How can an antibody grip a helix whose small hydrophobic patch is hemmed in by charged and polar side chains? That is the challenge at this site on a ToxN/AbiQ family toxin, from a type III toxin-antitoxin system of Enterococcus. None of these binders was made or assayed; all structures and binding effects are predictions.

Target: MDRLQLFEIEPTYIDFLKQYDDKIPNHDYDTHDKLYCGVVLIINDLKYLVPLSSFNKRQATNLLIRDRTRNNRVIASLRFCFMIPVLDEVIKIKDFSEETDTNYVALLSKELRYCRTHANEIYAKALEVYSFGTDETHPQYINCCKFKVLE

Starting Fv: VH: EVQLVESGGGLIQPGGSLRLSCSASEFDFDFAFLTWVRQAPGKGLEWVSIIITPKNNNYADSVKGRFSISRDDSRNTLYLQMNSLRAEDTAVYYCARDEPYLGPNDIYLYLDIWGQGTMVTVSS VL: QSALTQPPSASGSPGQSVTISCTGTRSDLGDDNPVSWYQQHPGKAPKLIISENSVRPSGVPARFSGSKSGNRASLTVSGLQTEDEADYYCSSYVDKEMRQVFGTGTKVTVL

Folding the sequences together gives this model.
């Protein structure tokens, strides 16, 4: 089983998807402030990117990422309500070979380690939130991207 | 289990070169902060070098210009190229993983995983 | 190369307490530079026993405690046991200079 990796999404693909779903968060075209970086999972035979975020509040549609070396402090979240389907053409593995901001590298290192050590929980949550966003009768439906439409 | 294993030590004459390797298993090597620490026989620990990314690395003054740290993430391996070796470079060389502590403005590192070391002896 | 200053040795009888000091410059061990402590038995690699001034990793006995105030850190081993006989090193990371600094080391003897 391949380990989870961090990916970035092509900004033009985000713009394309926003034509069909206004819940898709905006992204910043500035190369220092890209919003769609996350882990890629297989859900119903499709690749979905689940974004990482600095949002730190517990929701039914997220998982909190904690730093156990910092007294279990929340450092990030995975926002499953904003996960989107992707193809290989629109994603690339996050590459830090040119990165100079050591604080950012440290943060992403801790986030990736969490994702890899909690992969089963992450997959389970992804499936759960997918069911929320494909069931119009579910209370969380309106909080999720329109998964079926974006497919 | 998480492991770091050093290799490449040996006996070398002054002015010679050696390349140390450190193989990692069962932990996330990509994005890992990695450090070389050495210990001369009967002496204390001395920091040698750190690498975060190929562009973010540094060296102790005693080895600057002679040692080069690098990493190959596809092979989960850290390297220390040691050139122009001197007698005072004789030591057990440890690789270690730096665990980041995220402060408000800075990061701080501590060494949570250590290898068992490889001995380098520089002698005529 | 700079080093943090530790006493060269410390000793105590089983069941007693031993405290090891670690001092440095403001740039090496000031308010923004957390200390870590390492235990090393003869012929073995060092092992992390205290991080973030006072945090014990999983598996480190509660008799090990750390503190830091100003440019001075302390490691206390209470309820000293024969297995605590080892060398102890403090360390800090200086982010602005992207370097680690180690203490001179303290040999603890259990009498």
């Amino acid at each position: 089983m391949d380990r989870l990796q961090l990916f970035e999404i092509e900004p033009t693909y985000i713009d394309f998807l926003k034509q069909y779903d206004d819940k898709i968060p905006n992204h910043d075209y500035d190369t220092h402030d890209k919003l769609y970086c996350g882990v890629v999972l297989i859900i119903n035979d499709l690749k979905y990117l689940v974004p990482l975020s600095s949002f730190n509040k517990r929701q039914a549609t997220n998982l909190l990422i904690r730093d156990r070396t910092r007294n279990n402090r929340v450092i990030a979240s995975l926002r499953f309500c904003f996960m989107i389907p992707v193809l290989d053409e629109v994603i690339k593995i996050k590459d830090f070979s040119e990165e100079t901001d050591t604080n950012y590298v440290a943060l992403l290192s801790k986030e990736l380690r969490y994702c890899r050590t909690h992969a089963n929980e992450i997959y389970a949550k992804a499936l759960e939130v997918y069911s929320f966003g494909t069931d119009e009768t579910h209370p969380q439906y309106i909080n999720c991207c329109k998964f079926k439409v974006l497919e | 289990e998480v492991q770091l294993v050093e290799s490449g030590g040996g006996l070398i004459q002054p002015g010679g070169s050696l390349r140390l390797s450190c193989s990692a298993s069962e932990f996330d090597f990509d994005f890992a902060f990695l450090t070389w620490v050495r210990q001369a026989p009967g002496k204390g620990l001395e920091w040698v070098s750190i690498i975060i990314t190929p562009k973010n690395n540094n060296y102790a003054d005693s080895v600057k210009g002679r040692f080069s740290i690098s990493r190959d993430d596809s092979r989960n391996t850290l390297y220390l190229q040691m050139n122009s070796l001197r007698a005072e470079d004789t030591a057990v060389y440890y690789c270690a993983r730096d665990e980041p502590y995220l402060g408000p403005n800075d990061i701080y590192l501590y060494l949570d995983i250590w290898g068992q070391g490889t001995m380098v002896t520089v002698s005529s | 190369q700079s080093a943090l200053t530790q006493p060269p040795s410390a000793s105590g009888s089983p069941g007693q307490s031993v405290t090891i000091s670690c001092t440095g410059t403001r740039s090496d061990l000031g308010d923004d530079n957390p200390v870590s402590w390492y235990q090393q038995h003869p012929g073995k690699a060092p092992k992390l026993i205290i991080s973030e001034n006072s945090v014990r990793p999983s598996g480190v006995p509660a008799r090990f405690s750390g503190s830091k105030s100003g440019n001075r850190a302390s490691l206390t081993v209470s309820g000293l046991q024969t297995e605590d006989e080892a060398d102890y090193y403090c360390s800090s990371y200086v982010d602005k200079e992207m370097r680690q600094v180690f203490g001179t080391g303290t040999k603890v003897t259990v009498l």

H: and L: mark the antibody's heavy and light chains, each numbered sequentially; unprefixed residues belong to the target. The parent is the best design so far.

Problem: What does H:F29L + H:I52D + H:L102I, spanning the heavy-chain CDRs, do?

Solution: Predicted affinity falls steeply, and no reliable pose emerges. In the parent, H:I52 rests against T102, H:L102 against A106, L107 and K110, and H:F29 has no lasting contact. Added charge or altered branching may spoil that packing.

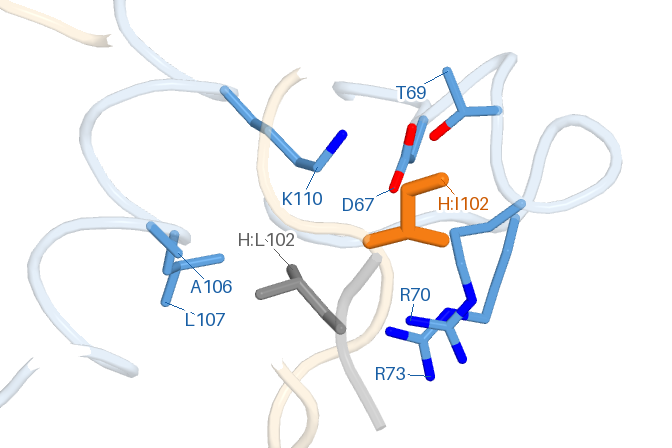
H:L102I overlaid on the parent's pose near A106, L107 and K110, with the old side chain gray, the new orange and target residues blue. Each close-up shows one of several predicted models, with close polar atoms joined by dashes; some don't hold up in repeat predictions, and the text doesn't count them.

Problem: How does H:P54E + L:D95N fare?

Solution: Predicted affinity rises, and this mutant becomes the parent. In CDR-H2, glutamate only grazes S97, where proline packed, while L:95 stays unengaged. H:I107 gains a backbone hydrogen bond to N103 and H:L102 leaves L107. These contacts do not clearly explain the gain.

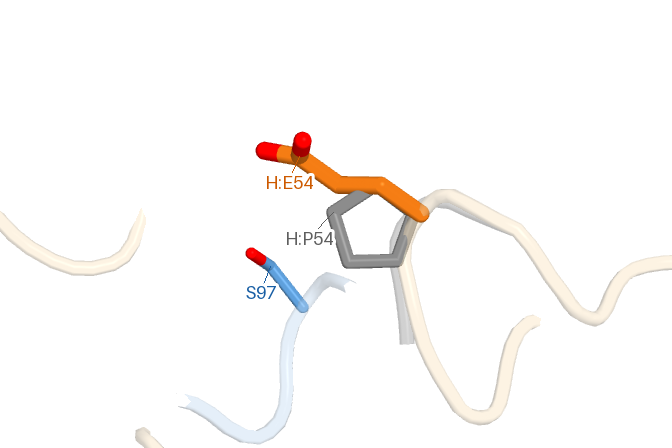
H:P54E beside S97.

Problem: What follows from H:I52V + H:P100I + L:V94I?

Solution: A rise in predicted affinity carries all three forward. H:52 shifts from T102 to V105, perhaps a better hydrophobic partner. In CDR-H3, H:I100 keeps proline's contacts with A106 and K110, while L:94 remains off the target. H:F33 now meets T102, although H:K55 loses a salt bridge to E98. No single substitution can be credited.

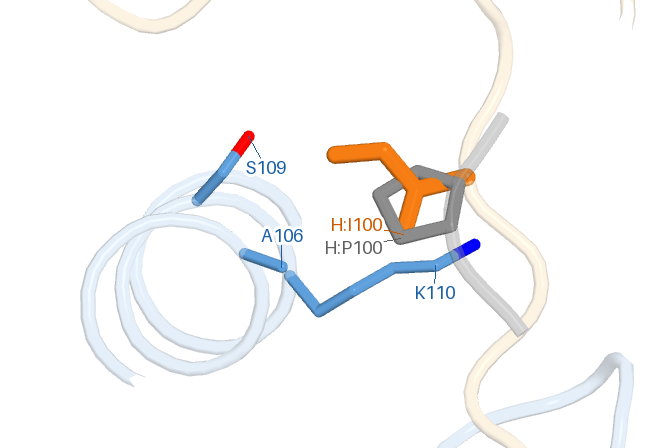
H:P100I with A106, S109 and K110.

Problem: What about H:N105R + L:N95L, in the CDR3 loops?

Solution: Predicted affinity drops sharply. L:N95 hydrogen-bonds to N103 in this parent; leucine cannot, and leans on T102 instead. The previously unengaged H:105 merely brushes N103 as arginine. The lost polar pairing may contribute.

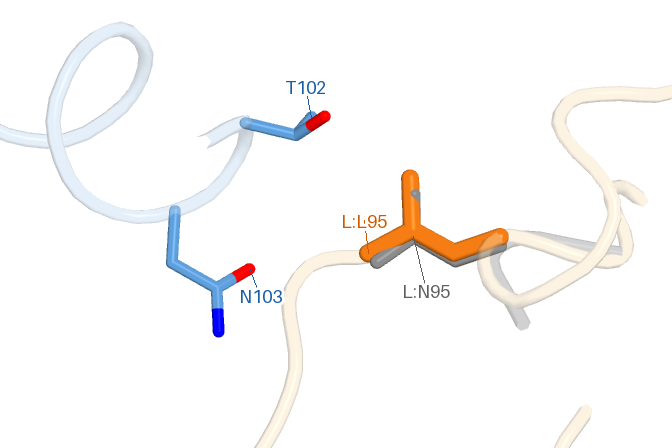
L:N95L near T102 and N103.

Problem: Within CDR-H3, what is the effect of H:I100Y + H:D106N?

Solution: It lowers predicted affinity. Tyrosine adds contact with S109 and a hydrogen bond to R113, but H:106 loses its bond to N103. CDR-H1 also loosens, giving up the H:D30 salt bridge to R116 and the H:F31 backbone bond to S109. The larger ring may disturb that loop.

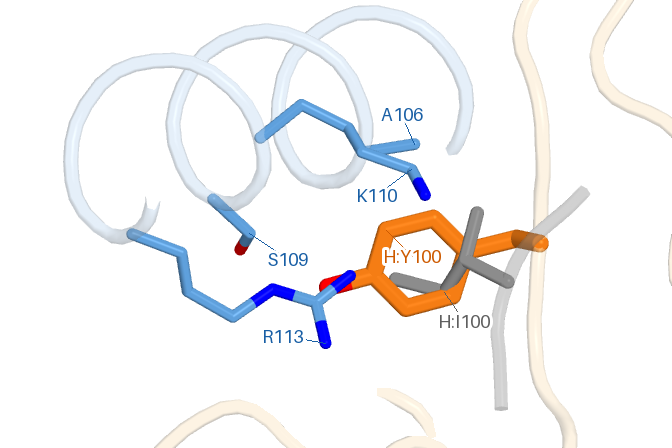
H:I100Y among A106, S109, K110 and R113.

Problem: Suppose hydroxyl groups arrive through H:V52S + H:I107T?

Solution: Predicted affinity plunges, leaving no dependable pose. H:V52 covers V105 in the parent, and H:I107 lies across T102, N103 and A106. Smaller, polar side chains probably cover these surfaces poorly.

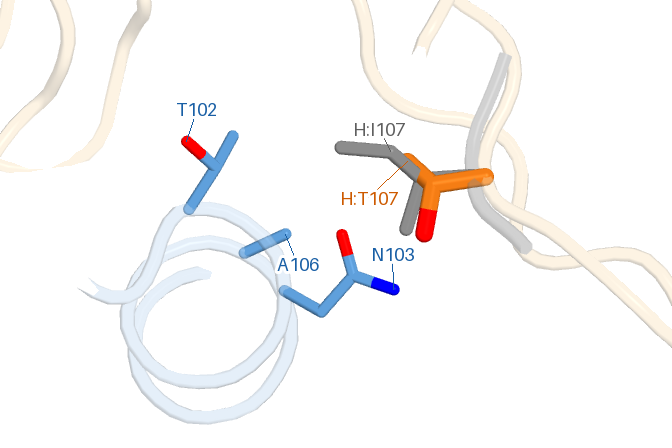
H:I107T overlaid on the parent's pose by T102, N103 and A106.

Problem: How does H:K55R + H:D106Y compare with the parent?

Solution: Its predicted affinity is lower. Arginine keeps lysine's contacts with S97 and E98 and adds a salt bridge to E98. However, both H:106 and L:N95 lose their hydrogen bonds to N103, which may outweigh the new bridge.

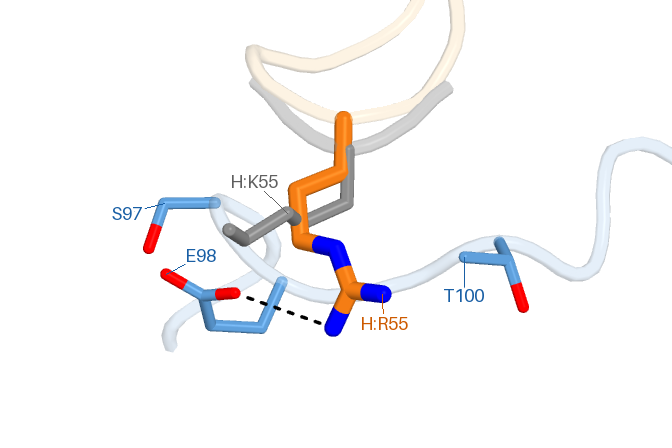
H:K55R alongside S97, E98 and T100.

Problem: What happens with H:V52I + H:T53K + H:L102D?

Solution: Predicted affinity falls a long way, and the pose is uncertain. The parent's H:L102 nestles among D67, I75, A106 and K110, where aspartate would sacrifice hydrophobic contact and might repel D67. The larger CDR-H2 residues could also crowd V105, F96 and S97.

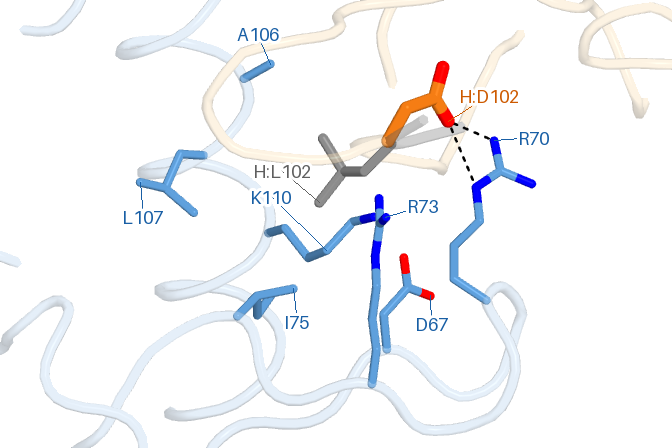
H:L102D amid D67, I75, A106 and K110.

Problem: Where does H:D28N + H:F31W + H:I100K lead?

Solution: To a large fall in predicted affinity, without a trustworthy pose. Asparagine cannot keep the H:D28 salt bridges to R3 and R116. Tryptophan may overfill phenylalanine's place against F96, S109 and L112, and lysine would bring like charge near K110. Any of these could be responsible.

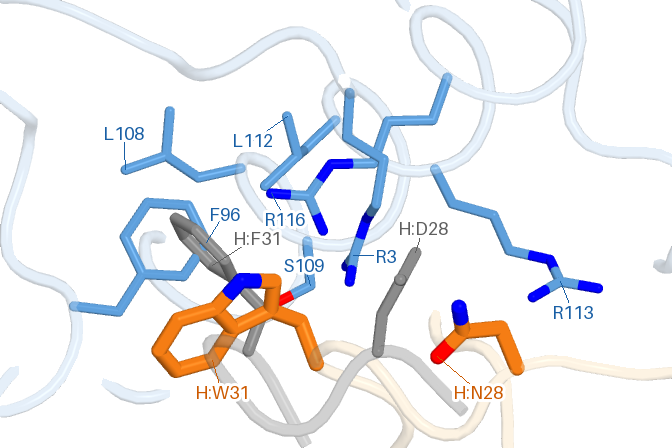
H:F31W and H:D28N with R3, F96, L112 and R116.

Problem: And H:V52L + H:Y101L + H:P104Y?

Solution: Predicted affinity declines. H:52 still meets V105, H:101 still meets T69 and R70, and H:104 newly skims R73. Yet H:T53 loses S97 and its hydrogen bond to the E99 backbone, suggesting that the neighbouring leucine displaces it.

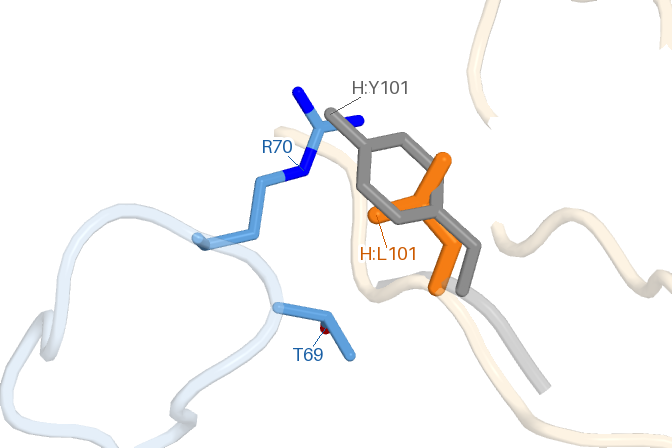
H:Y101L next to T69 and R70.

Problem: Which way does H:V52I + H:T53I + L:N95S go?

Solution: Predicted affinity falls markedly. H:52 trades V105 for a glancing touch on T102. H:I53 retains F96 but lacks the hydroxyl that bonded to the E99 backbone, and L:S95 no longer reaches N103. Both hydrogen bonds plausibly help seat the antibody.

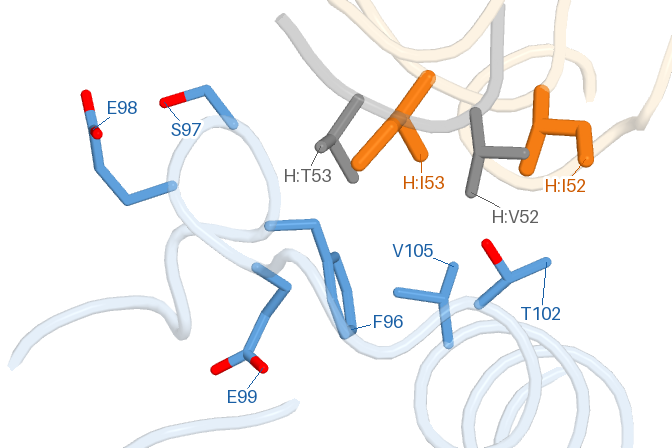
H:T53I and H:V52I near F96, E99, T102 and V105.

Problem: What do the amides of H:Y101N + H:G103Q bring to CDR-H3?

Solution: Predicted affinity goes down. H:101 gains a hydrogen bond to R70 but gives up T69, while H:103 remains marginal. Further along the loop, H:D106 loses its bond to N103, a possible cause.

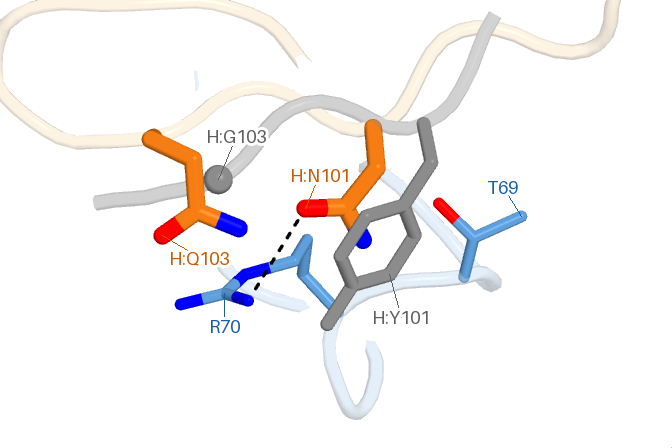
H:Y101N and H:G103Q by T69 and R70.

Problem: What if proline returns, in H:I100P + H:G103L?

Solution: This mutant loses predicted affinity. Proline preserves the contacts with A106 and K110, and leucine hardly reaches R70, but the bond from H:D106 to N103 disappears again. Both mutants that replace H:G103 share this loss, so glycine may permit the loop shape that the bond needs.

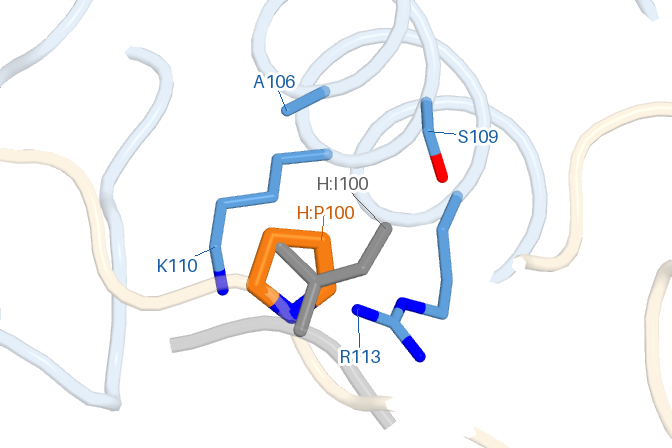
H:I100P facing A106, K110 and R113.

Problem: How does the design respond to H:N56D + H:E99Q + H:I107G?

Solution: Predicted affinity tumbles, with no convincing pose. Glutamine removes the charge that H:E99 pairs with K110 and R113, and glycine strips away the H:I107 packing on the helix. Aspartate cannot donate the hydrogen bond that H:N56 offers the T100 backbone. Their separate costs are unknown.

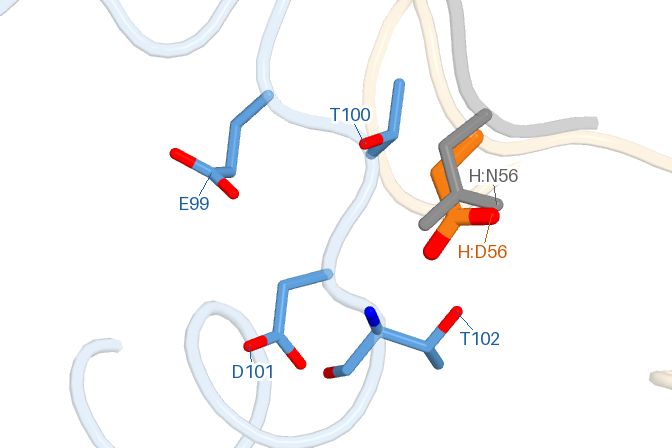
H:N56D overlaid on the parent's pose near T100, D101 and T102.

Problem: What comes of relocating a negative charge through H:E54S + H:I100E?

Solution: The fall in predicted affinity is steep, and the pose is unresolved. The parent's H:E54 lies against S97, and H:I100 against A106 and K110. Glutamate might seem a natural partner for K110, but this spot may instead present the lysine's hydrocarbon stem.

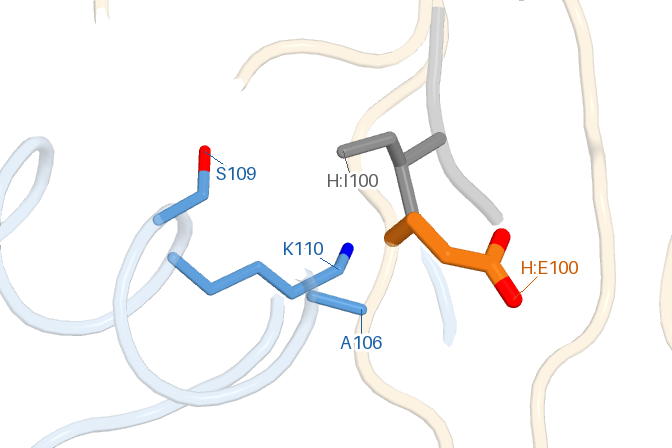
H:I100E beside A106, S109 and K110.

Problem: What results from H:F31I + L:L29G + L:V55K?

Solution: Predicted affinity rises, and all three substitutions are kept. H:I31 preserves the contacts with F96, S109 and L112 and adds R113. In CDR-L2, lysine hydrogen-bonds to the T69 backbone where valine made no lasting contact; L:29 stays clear of the target. Either addition may help, despite H:F33 leaving T102 and H:Y101 leaving T69.

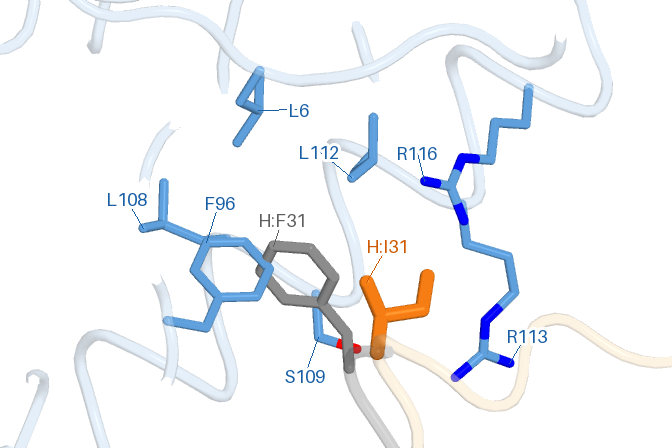
H:F31I among F96, S109, L112 and R113.

That mutant is the best design overall: VH: EVQLVESGGGLIQPGGSLRLSCSASEFDFDIAFLTWVRQAPGKGLEWVSIIVTEKNNNYADSVKGRFSISRDDSRNTLYLQMNSLRAEDTAVYYCARDEIYLGPNDIYLYLDIWGQGTMVTVSS VL: QSALTQPPSASGSPGQSVTISCTGTRSDGGDDNPVSWYQQHPGKAPKLIISENSKRPSGVPARFSGSKSGNRASLTVSGLQTEDEADYYCSSYINKEMRQVFGTGTKVTVL

It carries H:F31I + H:I52V + H:P54E + H:P100I + L:L29G + L:V55K + L:V94I + L:D95N. Its predicted affinity is far above the start's, and its interface is modelled with moderate confidence.

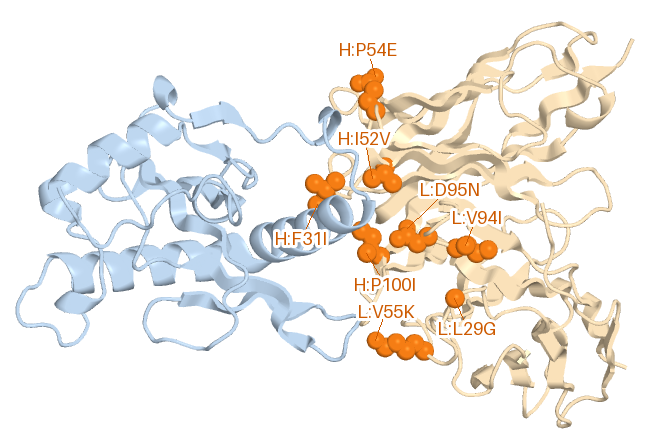
The final complex, with the target pale blue, the binder pale orange and side chains that differ from the start as orange spheres.

Because substitutions always come in groups, the lessons for single positions are inferences. The predictions favor hydrophobic side chains at H:31, H:33, H:52, H:100, H:102 and H:107, covering the helix from T102 to R113, with valine at H:52 and isoleucine at H:100. Around them, they favor acids at H:28 and H:30 for R3 and R116, and at H:99 for K110 and R113. They also favor hydrogen-bonding side chains: H:T53, H:N56 and L:K55 for the target's backbone, and H:D106 and L:N95 for N103. They disfavor adding charge or much bulk to the hydrophobic positions, shrinking H:I107, replacing H:G103, and gaining a new contact at the expense of the bonds to N103.